Variants of a nanobody against an AAA family ATPase

Target, an AAA family ATPase from the Terrabacteria group: MPLPEGRGNVELAERLPHVRWIGGGSGAGKTTVAARLAADHGLRLYSCDPMQSDHARRSNPVDHPLLHDFLAMDMDERWVNRPPSVMLKTFHGFQGEGFHLILEDLLALPEEPPILAEGYKLLPRLVSPLLSGPNQAVWLVPTPPFRRVAVEMRGSTWDIAGRTSNAERALVNLLARDELFTGEVVKQAAALALRVIEVDGTLSLEDLTMRVAERLGLT

Starting nanobody, numbered sequentially: QLQLQESGPGLVKPSETLSLTCTVSGGSISSRDYYWGWIRQPPGKGLEWIGHIPGGIASQYNPSLENRVTISVDTSKNQFSLKLSSVTAADTAVYYCARRPSGIGEFLPDFWDYRGQGTLVTVSS

This is the structural model for those sequences.
């Protein structure tokens, strides 16, 4: 009997029931919440962001053209010269490029302890077909004011902007691109009936962590 | 002024455990804004990520090294450590401890904003 389209996702979902997923936008506290939950509940943490250099090494221009185009750009072409809508449409991680490398990593890891995966690359449309239960995933998105405050307080985006010829424009473009991405995450999650938590700073980190734990069936 | 300094033996026998410590000054390893980790460069080869520990809380390792590596934290000494068990000649490399801001690696895949001087560890009988 031939396998229907999407059968590979059903088989992958059966191989990944030990994985819980935290997706969403940058600056919503995903990494900190995930690290606390992994420590508190004895889970193996998988953060997508730090894997990027390893994934770049495992990439090629045929299968990962957006990443390789991005790597060929100088800092002004990455952050200053192009409008935010183009920056969104051409950024590999926002478009799902390389998600298969995340799956390879997860499948290569032991099933015990269970895995808590987090990162913006975990798009609702990519994760949804891999879910086998209702308490397996959540998306955290920052409000635009909260995102701006988080960027100003952390300084990490300032380091990116400082590497360009126009730090002010680079910061404006980054924030605008991230807001467009967050909108896409919310849109996808809504279309797939997936749970989103909007982060606006009214919850303490402790209260946010507890709410994520409840959503992921860790309470 | 943030500084990172590796320390530990430069020679390790095959099948034994490689052990290094990174001492951090001018900043806290408990800060939630940073990943603290280890990278290495074998002779004539590129940099390889070993693992890290975000905010000093939970570790993540390169899947190819997962079963041999442990990263641990001593917050009272502001230090984090690497243990790599069952070493072979293939583990000979310059080892660096390093820091990366959370969130920035999403845009700069090979970015570590601070790293130590590096220490050569040779695996040899």
């Amino acid at each position: 009997m031939p396998l229907p389209e999407g059968r590979g996702n059903v088989e992958l979902a059966e191989r990944l029931p030990h994985v819980r997923w935290i997706g969403g936008g940058s600056g919503a506290g995903k990494t900190t919440v995930a690290a606390r939950l992994a420590a508190d509940h004895g889970l193996r943490l998988y953060s997508c962001d730090p894997m990027q250099s390893d994934h770049a090494r495992r990439s090629n221009p045929v299968d990962h053209p957006l990443l390789h185009d991005f790597l060929a750009m100088d800092m002004d072409e990455r952050w200053v010269n192009r409008p935010p809508s183009v920056m969104l449409k051409t950024f590999h991680g926002f478009q799902g490029e390389g998600f298969h490398l995340i799956l390879e990593d997860l499948l290569a890891l032991p099933e015990e302890p269970p895995i808590l995966a987090e990162g913006y690359k975990l798009l609702p449309r990519l994760v949804s077909p891999l879910l086998s239960g209702p308490n397996q995933a959540v998306w955290l998105v920052p409000t635009p004011p909260f995102r701006r405050v988080a960027v100003e307080m952390r300084g990490s985006t300032w380091d990116i902007a400082g590497r360009t010829s126009n730090a002010e424009r680079a910061l404006v473009n980054l924030l605008a691109r991230d807001e467009l991405f967050t909108g896409e995450v919310v849109k996808q999650a809504a279309a797939l009936a997936l749970r989103v938590i909007e982060v606006d700073g009214t919850l303490s980190l402790e209260d946010l962590t507890m709410r994520v734990a409840e959503r992921l069936g860790l309470t | 002024q943030l500084q990172l300094q590796e320390s530990g033996p430069g020679l390790v026998k095959p099948s034994e455990t490689l052990s290094l410590t990174c001492t951090v000054s001018g900043g806290s390893i408990s800060s939630r804004d940073y990943y603290w980790g280890w990278i290495r460069q074998p002779p004539g080869k590129g940099l390889e990520w070993i693992g890290h520990i975000p905010g000093g809380i939970a570790s993540q390792y390169n899947p190819s090294l997962e079963n041999r590596v442990t990263i641990s934290v001593d917050t009272s000494k502001n230090q984090f450590s690497l243990k790599l068990s069952s070493v072979t000649a293939a583990d000979t490399a310059v080892y660096y401890c390093a820091r990366r801001p959370s969130g920035i690696g999403e845009f700069l895949p090979d970015f570590w904003d601070y790293r130590g001087q590096g220490t050569l560890v040779t695996v040899s009988s």

Nothing was measured, and all structures and outcomes below are computed predictions.

The first mutant assessed was p.Pro54Phe in CDR2, and its predicted binding was far stronger than that of the starting design. Proline had rested against Leu45 on a target strand, whereas phenylalanine lay against helical Thr31 and Ala35, and binder Ile57 gained contact with target Ala39. The larger nonpolar ring probably covered this helical surface better. This mutant became the incumbent.

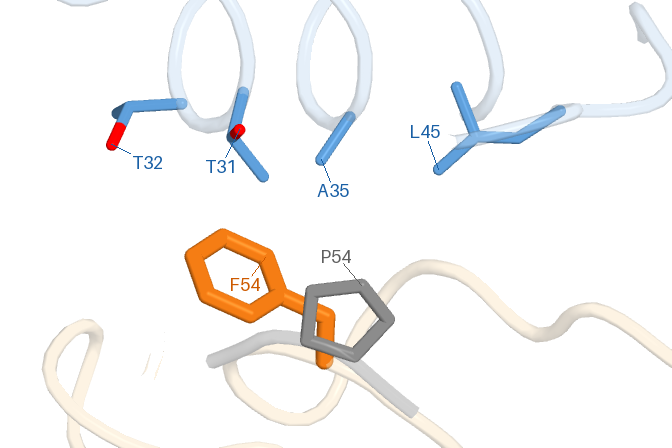
Binder mutation p.Pro54Phe, with the old side chain gray, the new one orange, and target Thr31, Thr32, Ala35 and Leu45 blue. Throughout, dashed lines are the polar contacts of just the one model drawn; the text follows the consensus of the predictions, so the two can differ.

Calculations indicated that p.Arg32Asp in CDR1 was roughly neutral toward complex formation, so the incumbent stayed. Arginine had packed against target Thr32, which the shorter aspartate only grazed. Neither that packing nor the positive charge appeared essential.

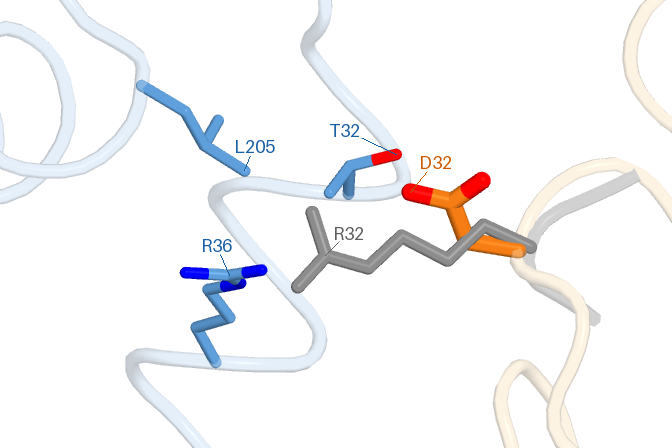
Mutation p.Arg32Asp beside target Thr32, Arg36 and Leu205.

When p.Leu108Gln was introduced into CDR3, the predicted verdict for binding was little change, and the mutation was not kept. Both side chains only skimmed target Arg78 and Arg163, with glutamine also brushing Met75. Such a peripheral position may have had little need for a hydrophobic residue.

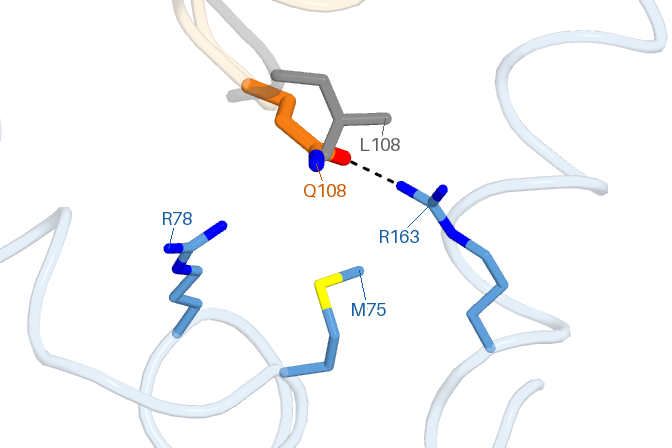
Mutation p.Leu108Gln beside target Met75, Arg78 and Arg163.

Following p.Arg100Gly in CDR3, the modelled complex was more stable, and this mutant became the incumbent. Arginine had made only marginal contact with target Asp49 and Pro50, and glycine made no persistent contact. However, binder Phe111 now packed against target Asp49, and binder Leu47 and Leu108 gained backbone hydrogen bonds to target Arg57 and Gln52, respectively, although some other contacts were lost. Removing a bulky, little-used side chain may have let the loop settle differently.

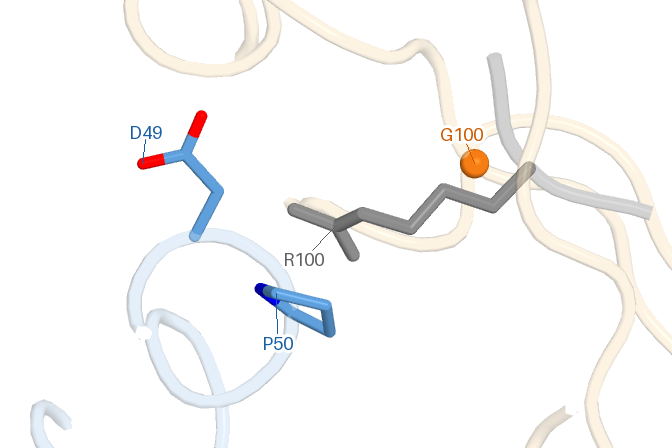
Mutation p.Arg100Gly beside target Asp49 and Pro50.

Bearing p.Gly103Lys and p.Leu108Asn in CDR3, the binder was predicted to bind less strongly than the incumbent, and both were discarded. Gly103 had lightly touched target Ser26, Asp49, Arg147 and Arg154, while lysine brushed only Asp49 and formed no salt bridge. Asn108 lacked leucine's packing against target Ile160 and its backbone hydrogen bond to Gln52. Either mutation could have been responsible.

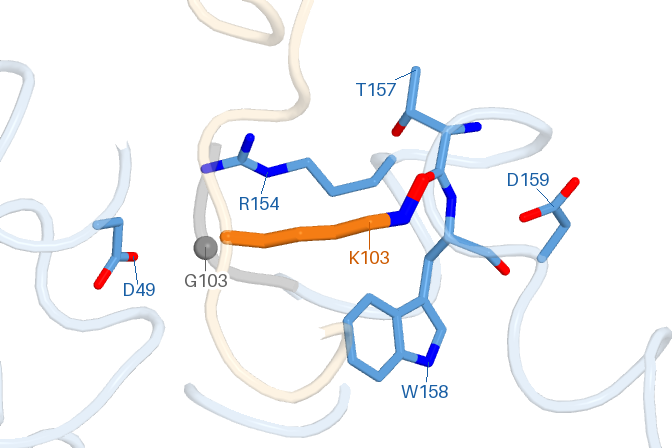
Mutation p.Gly103Lys beside target Asp49, Arg154 and Trp158.

Where p.Ile104Gly and p.Leu108Gly were made together in CDR3, computed affinity was approximately preserved, and the incumbent remained. Ile104 had packed against target Arg154, Ser156 and Ile160, and Leu108 had engaged target Gln52 and Ile160. The glycines made only faint contacts, so the contacts did not explain why the loss was tolerated.

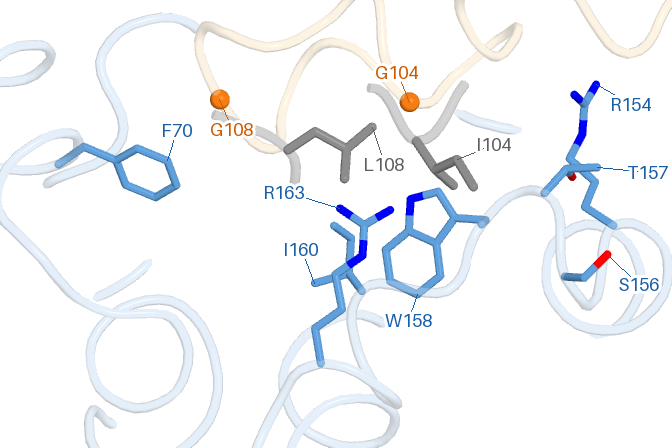
Mutations p.Ile104Gly and p.Leu108Gly beside target Arg154, Ser156, Trp158 and Ile160.

Next assessed was p.Ser102Gly in CDR3, whose predicted binding was weaker than the incumbent's, and it was set aside. The backbone hydrogen bond to target Arg154 survived, but binder Phe107 lost contact with target Trp79 and Leu174, and binder Leu108 lost its bond to target Gln52. Glycine's extra flexibility may have unsettled the rest of the loop.

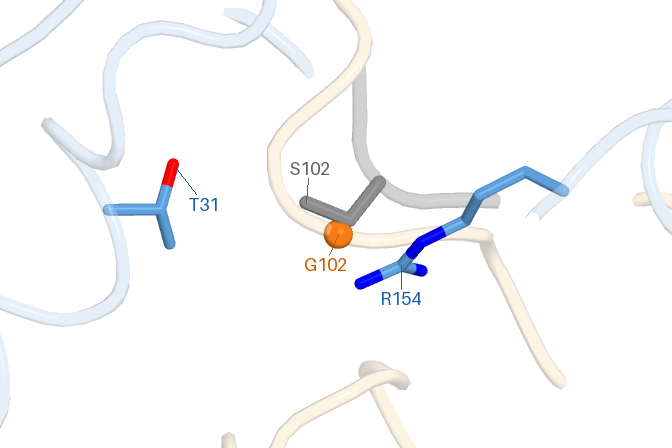
Mutation p.Ser102Gly beside target Thr31 and Arg154.

Calculations indicated that p.Gly105Leu in CDR3 had little effect on complex formation, and it was not carried forward. Glycine had scarcely reached target Gln52, whereas leucine nestled against Ser26, Phe94, Tyr120 and Asp178 and made a backbone hydrogen bond to Arg177. Meanwhile, binder Phe107 lost its packing with target Trp79, Ile160 and Leu174, which may have offset the gain.

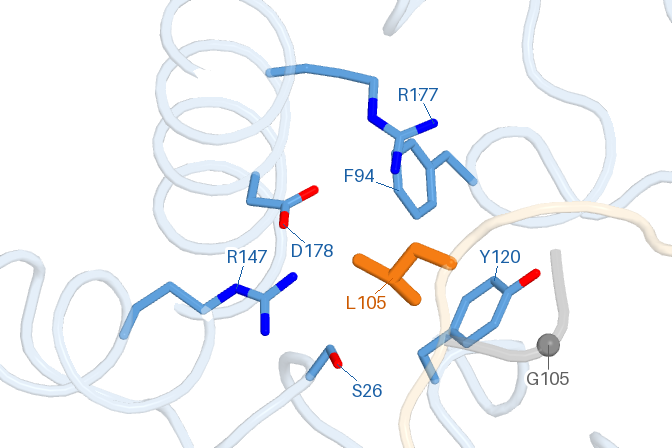
Mutation p.Gly105Leu, with the old binder overlaid on the new pose, beside target Ser26, Phe94, Tyr120, Arg177 and Asp178.

When p.Phe54His was introduced into CDR2, the predicted verdict was impaired binding, and phenylalanine was retained. Histidine kept the contact with target Thr31 but not that with Ala35, and binder Phe107 also lost packing. Together with the proline comparison, this suggested that the helix was better served by a large nonpolar ring than by a smaller or more polar one.

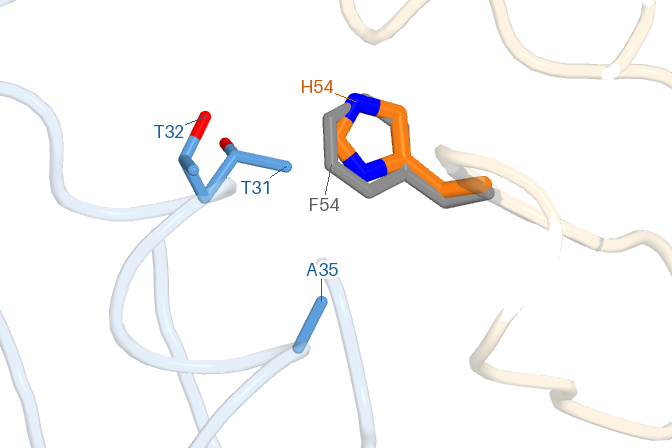
Mutation p.Phe54His beside target Thr31, Thr32 and Ala35.

Following p.His52Met in CDR2 and p.Asp110Asn in CDR3, the modelled complex was more stable, and the double mutant became the incumbent. Methionine lay against target Pro50, as histidine had. Asp110 had grazed target Gln52 and Ser53, and asparagine grazed only Ser53. Elsewhere, binder Ile57, Gln60 and Pro63 gained packing with target Arg36, Leu45 and Asp105, respectively, while binder Phe107 lost some. A flexible nonpolar chain may have suited the proline ring, or removing a negative charge may have helped, but neither mutation was tested alone.

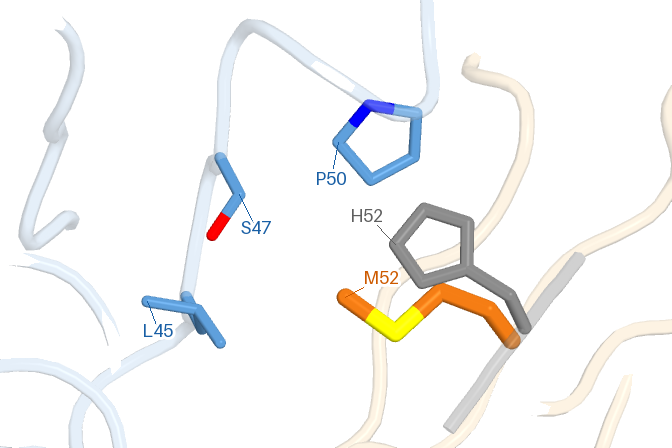
Mutation p.His52Met beside target Leu45, Ser47 and Pro50.

Bearing p.Ile104Asn in CDR3, the binder was expected to bind less strongly, so the incumbent stood. Isoleucine had packed against target Trp158 and made a backbone hydrogen bond to Arg147, while asparagine only skimmed Ser26 and Asp49. Binder Glu106 also came near the like-charged target Asp178. Because glycine had been tolerated here in an earlier double mutant, the cost may have reflected loop rearrangement more than lost bulk.

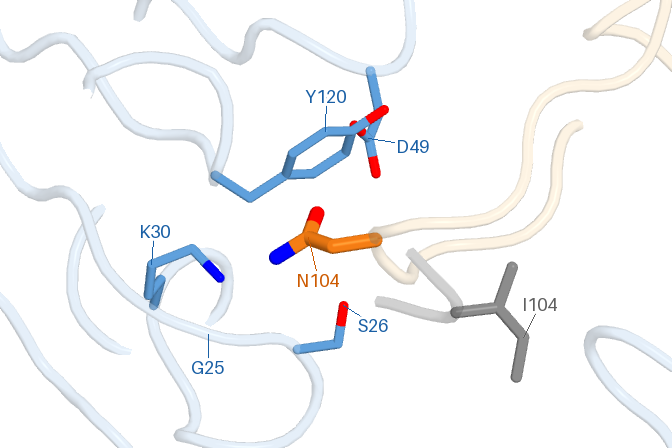
Mutation p.Ile104Asn, with the old binder overlaid on the new pose, beside target Ser26, Lys30, Asp49 and Tyr120.

Where p.Met52Ser and p.Ala58Phe were made in CDR2, predicted affinity fell, and neither was kept. Serine hardly reached target Pro50, against which methionine had packed. Binder position 58 exchanged target Ala35 for Ala38 and Leu45, the pose shifted, and binder Ile57 lost target Ala35 and Arg36. Poorer coverage of Pro50, displacement by the bulky ring, or both could have accounted for the result.

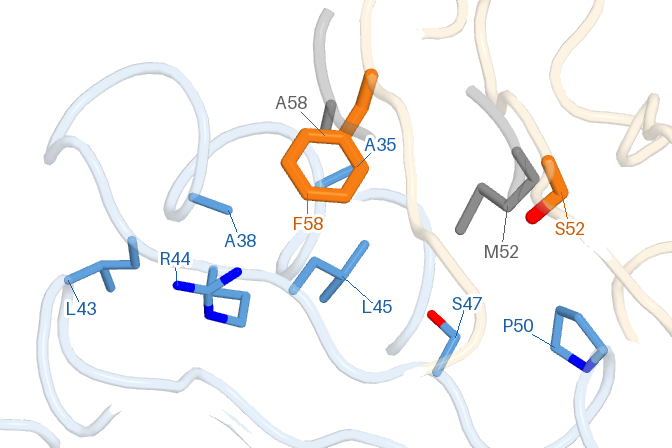
Mutations p.Met52Ser and p.Ala58Phe beside target Ala35, Ala38, Leu45 and Pro50.

For the CDR3 mutant p.Phe107Tyr, predicted binding was on par with that of the incumbent, which was retained. Both rings contacted target Gln52, Leu67, Phe91 and His92, with tyrosine trading Ala56 for Phe70 and Leu71. This largely hydrophobic patch apparently accommodated the added hydroxyl without net benefit.

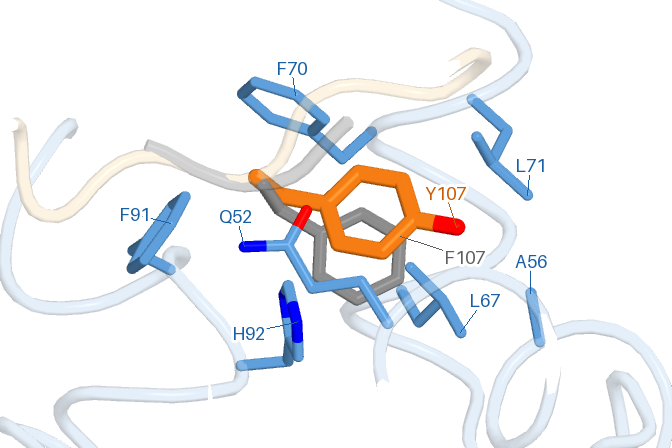
Mutation p.Phe107Tyr beside target Gln52, Leu67, Phe70, Phe91 and His92.

Calculations indicated that p.Ile104Tyr with p.Phe111Arg, both in CDR3, disfavored complex formation, and the pair was rejected. Tyrosine lay against target Val151 and Leu174, replacing isoleucine's contacts with Arg147 and Trp158. Phe111 had packed against target Asp49, Pro50 and Gln52 and made a backbone hydrogen bond to Ser53, whereas arginine found no lasting partner. Losing this aromatic contact was a plausible cause, although the mutations were not separated.

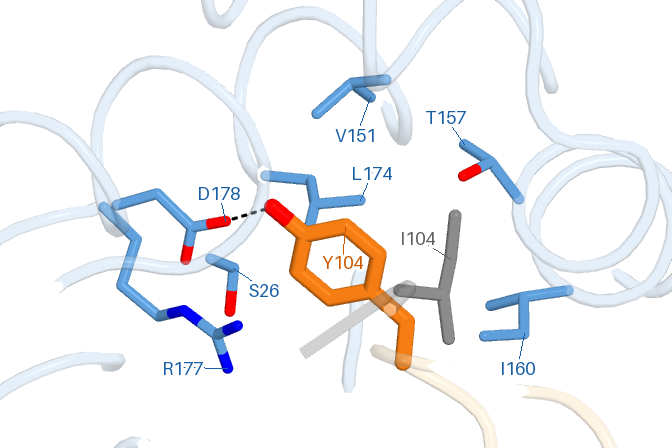
Mutation p.Ile104Tyr beside target Val151, Ile160 and Leu174.

The best design overall carried p.His52Met, p.Pro54Phe, p.Arg100Gly and p.Asp110Asn. It was predicted to bind far better than the starting nanobody, and its interface was modelled with confidence.

Its sequence was: QLQLQESGPGLVKPSETLSLTCTVSGGSISSRDYYWGWIRQPPGKGLEWIGMIFGGIASQYNPSLENRVTISVDTSKNQFSLKLSSVTAADTAVYYCARGPSGIGEFLPNFWDYRGQGTLVTVSS

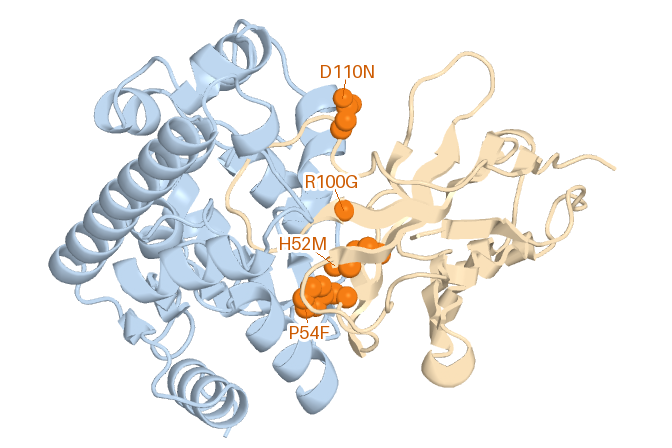
The final complex, with the target pale blue, the binder pale orange, and side chains that differ from the start as orange spheres.

Taken together, the predictions favored a large nonpolar ring at binder position 54, against the target helix bearing Thr31 and Ala35, and glycine over arginine at position 100. They also favored Met52, against target Pro50, in combination with neutral Asn110. In the final model, binder Tyr35, Phe111 and Trp112 added aromatic packing around Pro50, binder Ile104 met target Trp158, and position 107 accepted either phenylalanine or tyrosine beside target Leu67 and Phe91. Binder Asp33 and Glu66, which were never varied, formed salt bridges with target Arg154 and Arg44, respectively.

The single mutations at binder positions 32, 105 and 108 made little predicted difference. The predictions argued against histidine at 54, glycine at 102 and asparagine at 104, and against the pairings of Lys103 with Asn108, Ser52 with Phe58, and Tyr104 with Arg111.